The most distinctive feature of this target site is a tyrosine on an exposed strand: a broad aromatic ring with a polar hydroxyl at its tip. Around it the surface changes character quickly, with a run of three arginines on one side and several histidines nearby. The target was a DinB-like domain-containing protein from Leptonema illini, and the binder was a minibinder of 82 residues.

Target sequence: MTANAADAFLHESVVNIEGARDHILHCLSQLRDEQAWWRPFDEANSIANILLHLCGNMTQWIIAPLTGQPDMRRRAEEFARRDATSLTELRDRFVSVTEEAVAILRAFDSGRLLDALRVQGYEVSVMGALYNSISHLRGHEQEIVYVTRLQLQGAYRDYVPVIVRL

Starting binder sequence: RVVTEEEFIRLLLKPENRDIFRDFLRGRDRDIGEEEAREYERIVRDGDEDGFRRLLRRLSRDDDFNPERAYRTILRAIERRR

Structure prediction before any mutation:
């Protein structure tokens, strides 16, 4: 029942968030806690820092503006953390944030996609905010894949997404 | 319409545009944005072009910073003041 471009955009937004989430979870399933916090050098981000960053970005660009909730993101902390929250805890937090974002988008009135928002000082539409946050998620997904493969090398198990059942 | 880094620097070192970019920086983040805004105000006060280039380079490494959206937001705010 995708009757128009706005409905199609919301549908594809959900598909992309879930696809990125599943690919990231595939990477995390192969890592130990110490590998999640590993950095190739001091100024680089670990997978754990990237996960915290993704949670903050989706909260700020999707969840807060579309629900009217205050933005409590502490971006400096996303990149400063160097010690272990467990990978299970990070995974659970990431899953929770992506599930909340998806639930919001599934309930969102597509007629409001061009409504104006102000996020991080930018003037954007709802559609622009979604596009920005989802593109950001997909970019970091590939970064996580690359760092996972770098660490696991020949032990990395390739991602085979679930084929849609007819 | 493409705005070069040089044009962006010239535009935002003008005192009449100081509050527009300061407020943009504050909107980026509650804590980091306030620090960036204070840094930017010192830059404008001192005419510190090199300091501004360092600030912009640091912003460009932040994957939450989008130059095209920033330029568009800032230019609209300047136009509304006219």
């Amino acid at each position: 029942m995708t009757a128009n471009a706005a409905d199609a955009f919301l549908h594809e937004s959900v598909v992309n968030i879930e696809g990125a989430r599943d690919h990231i979870l595939h990477c995390l399933s192969q890592l130990r806690d110490e590998q999640a916090w590993w950095r190739p050098f001091d100024e680089a981000n670990s997978i754990a820092n990237i996960l915290l960053h993704l949670c903050g970005n989706m909260t700020q660009w999707i969840i807060a503006p579309l629900t009217g909730q205050p933005d409590m993101r502490r971006r400096a902390e996303e990149f400063a953390r160097r010690d272990a929250t467990s990978l299970t805890e990070l995974r659970d937090r990431f899953v929770s944030v992506t599930e909340e974002a998806v639930a919001i988008l599934r309930a969102f009135d597509s007629g409001r996609l061009l409504d104006a928002l102000r996020v991080q000082g930018y003037e954007v539409s709802v559609m622009g905010a979604l596009y920005n946050s989802i593109s950001h998620l997909r970019g970091h997904e590939q970064e996580i894949v690359y760092v996972t493969r770098l660490q696991l090398q020949g032990a990395y198990r390739d991602y085979v997404p679930v084929i849609v059942r007819l | 319409r493409v705005v070069t880094e040089e044009e962006f620097i010239r535009l935002l070192l003008k005192p009449e545009n100081r509050d527009i970019f300061r407020d943009f920086l504050r909107g980026r983040d509650r804590d980091i944005g306030e620090e960036e805004a204070r840094e930017y105000e010192r830059i404008v006060r001192d005419g510190d072009e090199d300091g501004f280039r360092r600030l912009l380079r640091r912003l460009s490494r932040d994957d939450d910073f989008n130059p095209e959206r920033a330029y568009r937001t800032i230019l609209r705010a300047i136009e509304r003041r006219r």

The tyrosine is the target's Tyr122. Gln120 and Gly121 lead up to it, and Glu123 and Val124 follow. The arginines are Arg73, Arg74 and Arg75, in and beside a loop that also holds Asp71 and Met72. His53, Asn57, Trp61, His136 and His140 lie on helices. The structures and the verdicts below all came from computation, and no experiment stands behind them. The starting design had no reliably predicted placement on the target, so it served as the first baseline without a trustworthy list of contacts. Each mutant was compared with the baseline of its moment.

The first mutant carried R28Y, on helix 2 of the binder. Since the baseline had no dependable placement, nothing could be said about what Arg28 touched. The mutation was predicted to be beneficial, and the mutant became the new baseline. It now had a confident modelled placement, with the binder's Tyr28 lying against the target's Gln120 and Tyr122. A likely reason is that an aromatic side chain suits a neighboring tyrosine better than a charged one does.

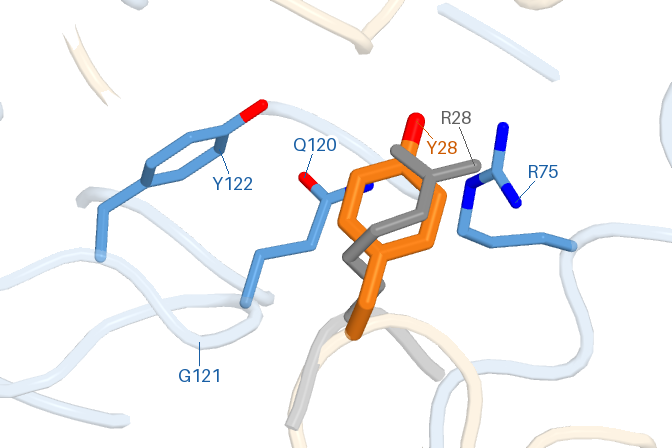
Close-up of R28Y with the target's Arg75, Gln120, Gly121 and Tyr122 in blue, the old side chain in gray and the new one in orange. These views use one predicted model apiece and draw its polar contacts as dashes; the text goes by what most predictions agree on, which may be fewer bonds.

The next mutant tested Y28L at the same helix 2 position, where Tyr28 made contact with the target's Gln120 and Tyr122. Predicted affinity fell sharply, and the baseline stayed as it was. The model no longer gave a dependable placement, so there were no new contacts to read. Leucine is greasy but has no aromatic ring, which suggests that hydrophobicity alone was not enough here.

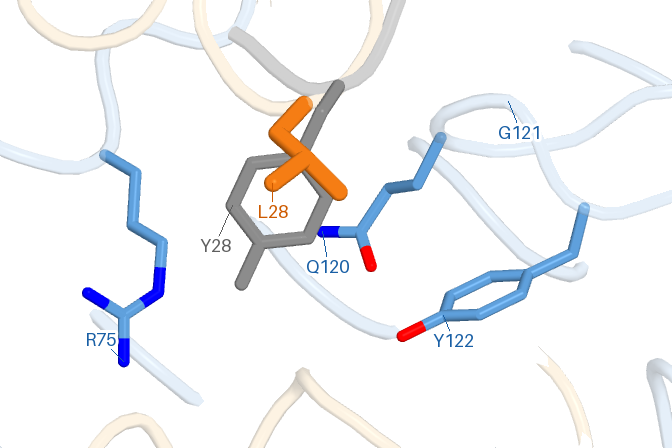
Close-up of Y28L with the target's Arg75, Gln120, Gly121 and Tyr122.

Y28K put a long, positively charged side chain in place of the same tyrosine and its contacts with Gln120 and Tyr122. The mutation was predicted to be strongly deleterious, and the baseline was kept. Again no placement could be trusted. Lysine, like leucine, lacks the ring, and it also brings a positive charge close to a target region rich in arginine; either could have contributed.

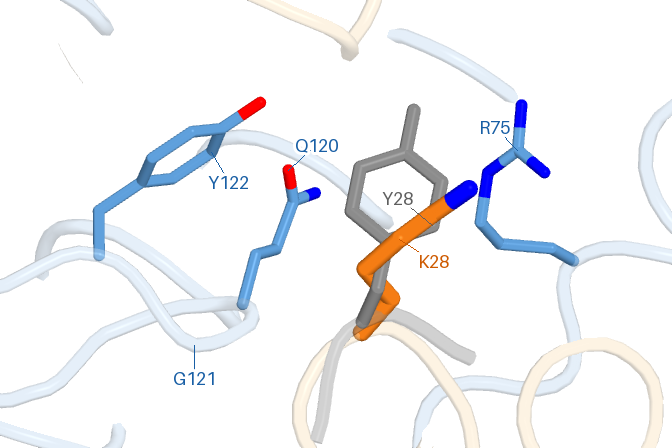
Close-up of Y28K with the target's Arg75, Gln120, Gly121 and Tyr122.

Attention then moved to helix 5 of the binder with T73K. Thr73 rested against the target's Tyr122 and Glu123, and its side chain hydrogen-bonded to the backbone of Glu123. The mutation was predicted to be very harmful, and the baseline did not change. The modelled interface was lost, leaving no contacts to compare. Lysine might have been expected to pair with Glu123, but it is much larger than threonine, and its bulk was probably poorly tolerated.

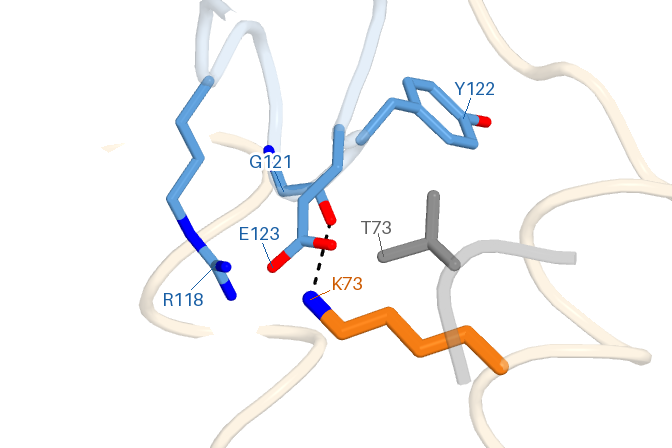
Close-up of T73K with the target's Arg118, Gly121, Tyr122 and Glu123.

D31Q changed a loop residue of the binder. Asp31 lay against the target's Arg74 and formed a salt bridge with it. The mutation was predicted to be neutral, so the baseline was retained. Gln31 still touched Arg74 and, in place of the salt bridge, its side chain hydrogen-bonded to the backbone of Arg75 and Ala76. The new polar contacts probably made up for the lost charge pairing.

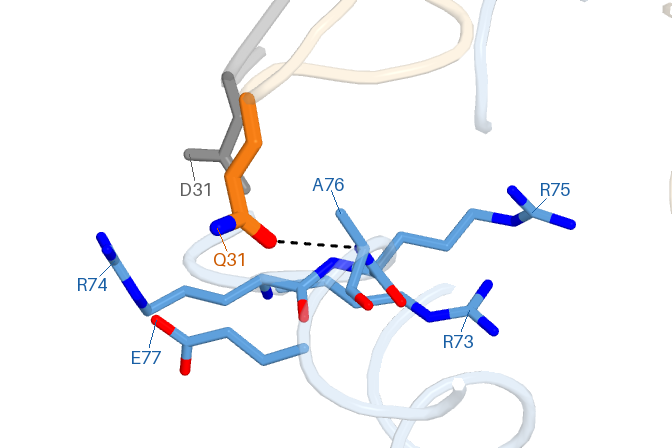
Close-up of D31Q with the target's Arg73, Arg74, Arg75, Ala76 and Glu77.

One residue earlier in the same loop, R30Q replaced an arginine whose side chain hydrogen-bonded to the backbone of the target's Asp71. Arg30 also leaned on Met72 and sat close to Arg74, a residue of like charge. Predicted affinity was essentially unchanged, and the baseline stayed. Gln30 kept the bond to the Asp71 backbone and added one to the Asp71 side chain, while the contact with Met72 disappeared. Relief from the like charge may simply have balanced the lost contact.

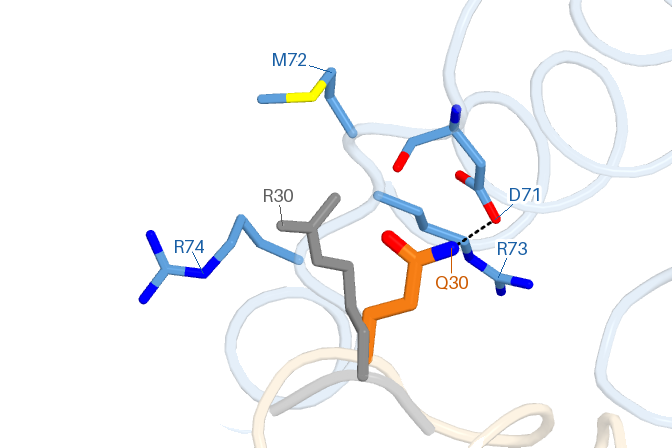
Close-up of R30Q with the target's Asp71, Met72, Arg73 and Arg74.

A70V enlarged a small helix 5 side chain that only grazed the target's Tyr122. The mutation was predicted to be harmless but no help, and it was not carried forward. Val70 did make fuller contact with Tyr122. The extra nonpolar surface apparently added little, and the contacts do not say why.

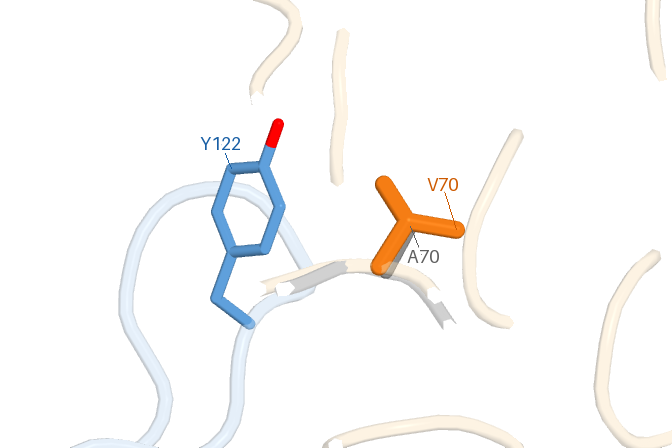
Close-up of A70V with the target's Tyr122.

D64E lengthened an acidic side chain in a binder loop by one carbon. Asp64 formed salt bridges with the target's Arg73 and Arg75, touched Arg75 and Gln120, and hydrogen-bonded to Gln120; its backbone also hydrogen-bonded to Tyr122. The mutation was predicted to be highly beneficial, and this mutant became the new baseline. Glu64 kept both salt bridges, the Gln120 bond and the backbone bond to Tyr122, and it gained a hydrogen bond to Asn57 and contact with His53. Elsewhere, a backbone bond between the binder's Gly27 and the target's Gly121 was lost. The longer acid probably helped by reaching more polar partners without giving up its charge.

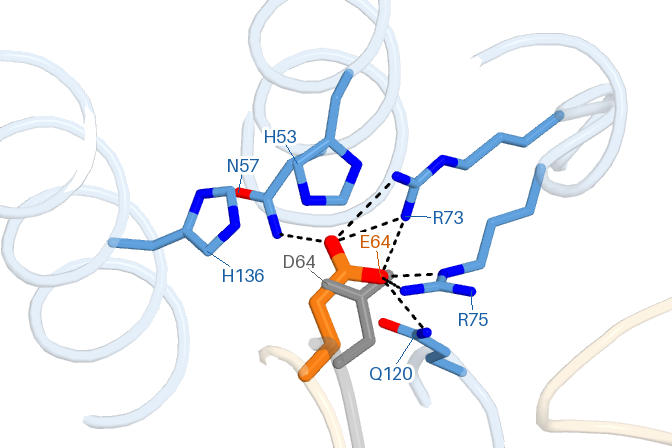
Close-up of D64E with the target's His53, Asn57, Arg73, Arg75, Gln120 and His136.

D31E made the same kind of change at the loop residue that touched and salt-bridged the target's Arg74. This time the mutation was predicted to be neutral, and the baseline was left alone. Glu31 preserved both the contact and the salt bridge with Arg74, but it also came near Glu77, which carries the same negative charge. That mild repulsion may have cancelled any benefit of the added length.

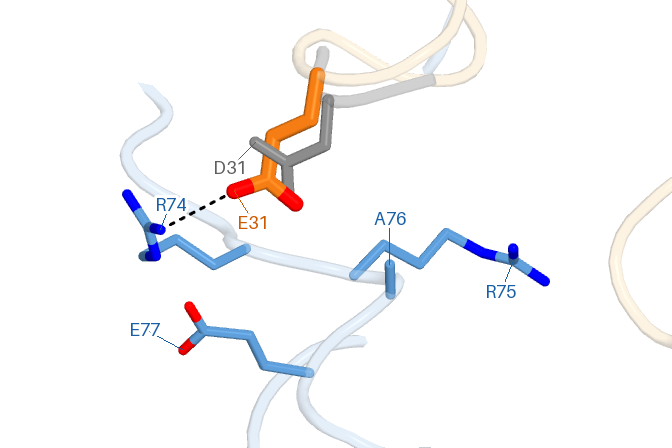
Close-up of D31E with the target's Arg74, Arg75, Ala76 and Glu77.

F24Y added a hydroxyl to a helix 2 phenylalanine that was nestled against the target's Gly121 and Tyr122. The mutation was predicted to be deleterious, and the baseline was kept. Tyr24 held on to both neighbors and even gained a hydrogen bond to Tyr122, so the contact list does not explain the loss. One possibility is that the added polar group was costly in a spot that favors a nonpolar ring.

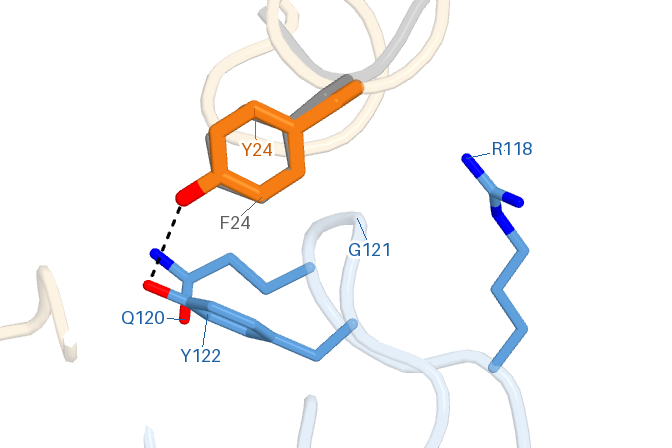
Close-up of F24Y with the target's Arg118, Gln120, Gly121 and Tyr122.

Y28T tried a small polar residue where Tyr28 met the target's Gln120 and Tyr122. Predicted affinity fell, though the mutant kept a modelled interface; the baseline remained in place. Thr28 touched neither former partner through its side chain, and only its backbone hydrogen-bonded, to Arg75. Nearby, the binder's Asp63 and Glu64 both lost their salt bridges with Arg75, and Glu64 moved off Gln120 and onto Asn57. The binder's Asp29 gained a bond to the Arg75 backbone, and Arg30 gained contact with Met72. Losing the large aromatic side chain is the likeliest root of the decline.

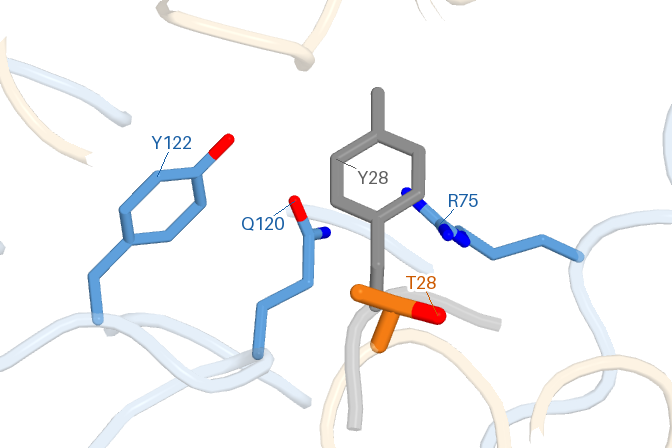
Close-up of Y28T with the target's Arg75, Gln120 and Tyr122.

F24R placed a charged side chain at the helix 2 position that contacted the target's Gly121 and Tyr122. The mutation was predicted to be severely harmful, and the baseline stood. No trustworthy placement survived, so the new contacts are unknown. Exchanging a nonpolar ring for a positive charge is a plausible cause.

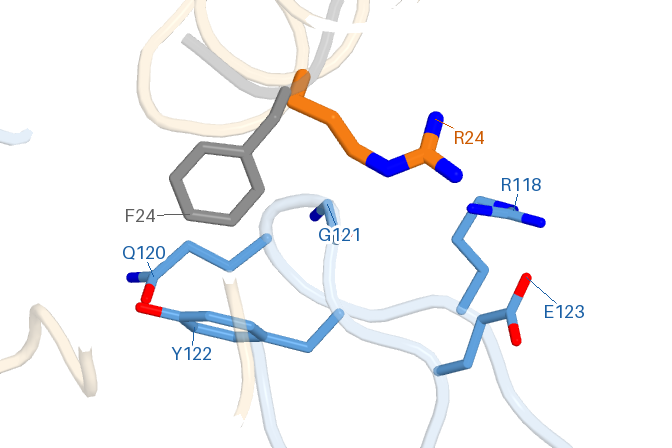
Close-up of F24R with the target's Arg118, Gln120, Gly121, Tyr122 and Glu123.

F65N altered a loop phenylalanine that made only marginal contact with the target's Tyr122. Even so, the mutation was predicted to be strongly deleterious, and it was dropped. The predicted placement fell apart. So slight a contact cannot account for so large an effect; perhaps the nonpolar ring mattered within the binder itself, though the contacts cannot show this.

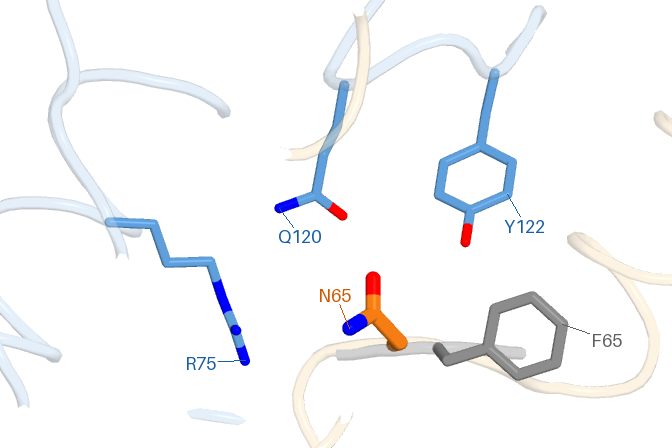
Close-up of F65N with the target's Arg75, Gln120 and Tyr122.

R69M swapped a charged helix 5 side chain for a nonpolar one. Arg69 had lain along the target's Tyr122 and Val124. The mutation was predicted to be helpful, and the mutant became the new baseline. Met69 kept Tyr122 and exchanged Val124 for Trp61, while the binder's Arg76 gained a side-chain hydrogen bond to the backbone of Glu123. An uncharged, flexible side chain probably suits a pair of aromatic residues well.

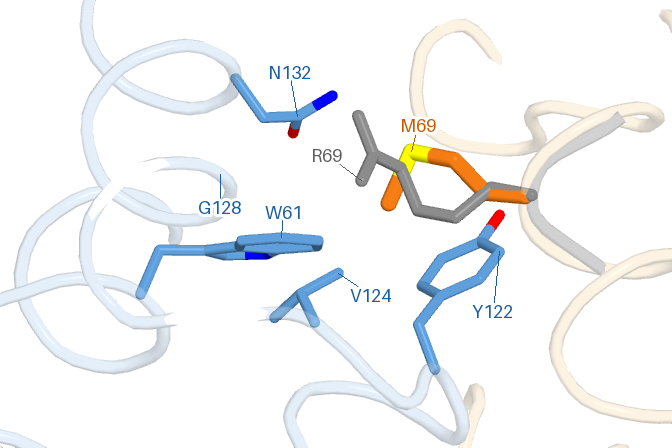
Close-up of R69M with the target's Trp61, Tyr122, Val124, Gly128 and Asn132.

G27A added a single methyl group on helix 2, where Gly27 made only light contact with the target's Gln120 and Gly121. The mutation was predicted to make no real difference, and the baseline was unchanged. Ala27 made the same light contacts, though the Arg76 bond to the Glu123 backbone was lost. So small a side chain probably had little to add.

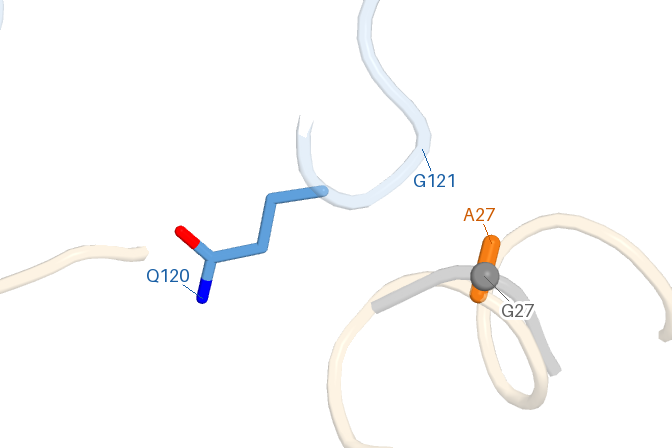
Close-up of G27A with the target's Gln120 and Gly121.

T73I, on helix 5, replaced the threonine that touched the target's Tyr122 and Glu123 and hydrogen-bonded to the Glu123 backbone. Predicted affinity fell steeply, and the mutation was rejected. Ile73 still touched both residues, but its own hydrogen bond was gone, as was the one from Arg76. Isoleucine's nonpolar side chain cannot make such a bond, which probably explains at least part of the loss.

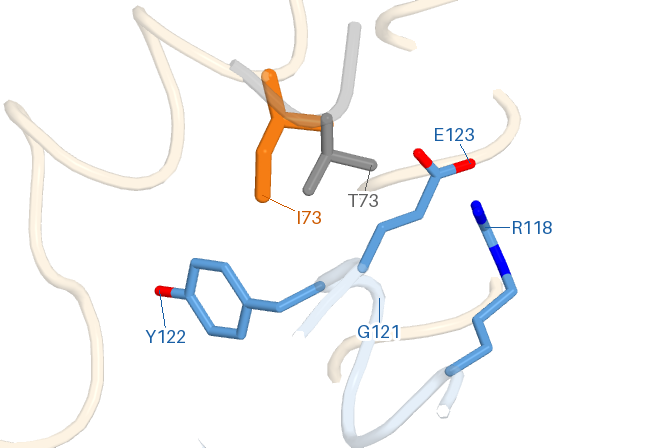
Close-up of T73I with the target's Arg118, Gly121, Tyr122 and Glu123.

That was the last mutant. The best design overall was therefore the baseline carrying R28Y/D64E/R69M, predicted to be far better than the start and modelled with a confident interface.

Final binder sequence: RVVTEEEFIRLLLKPENRDIFRDFLRGYDRDIGEEEAREYERIVRDGDEDGFRRLLRRLSRDDEFNPEMAYRTILRAIERRR

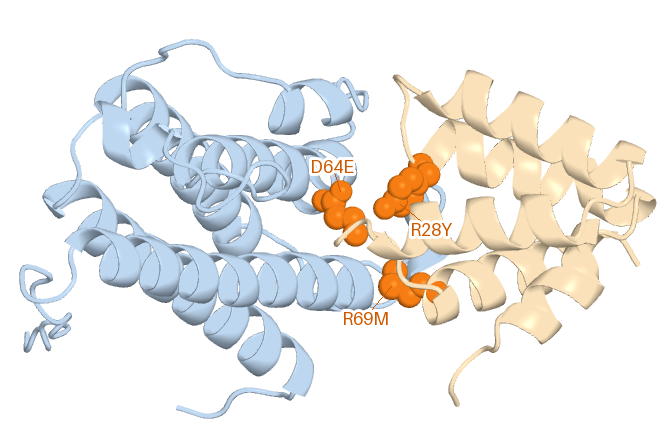
The whole final complex, with the target in pale blue, the binder in pale orange and the side chains that differ from the start as orange spheres.

What did this target want from a binder? Around Tyr122, the predictions favored aromatic residues on helix 2: phenylalanine at position 24 and tyrosine at position 28. Position 24 tolerated neither an added hydroxyl nor a charge, and at position 28 leucine, lysine and threonine all did worse than tyrosine. On helix 5, a nonpolar methionine at position 69 was favored over arginine, beside Tyr122 and Trp61. Position 73 favored threonine, small and able to hydrogen-bond to the Glu123 backbone; lysine and isoleucine were both predicted to be very costly.

Facing the target's arginines, the predictions favored acidic side chains, most clearly glutamate at position 64, which also reached Asn57 and Gln120. In the final model Asp62 and Asp63 paired with Arg75 as well, but neither was mutated, so their importance remains untested. Position 31 was more forgiving, since aspartate, glutamate and glutamine scored alike. Positions 27, 30 and 70 also accepted the changes tried. Phe65 was best left alone, even though its contacts do not show why. Overall, the predictions favored avoiding charge at positions 24, 28 and 69, and not judging a mutation by its new contacts alone: F24Y gained a hydrogen bond and was still predicted to be worse.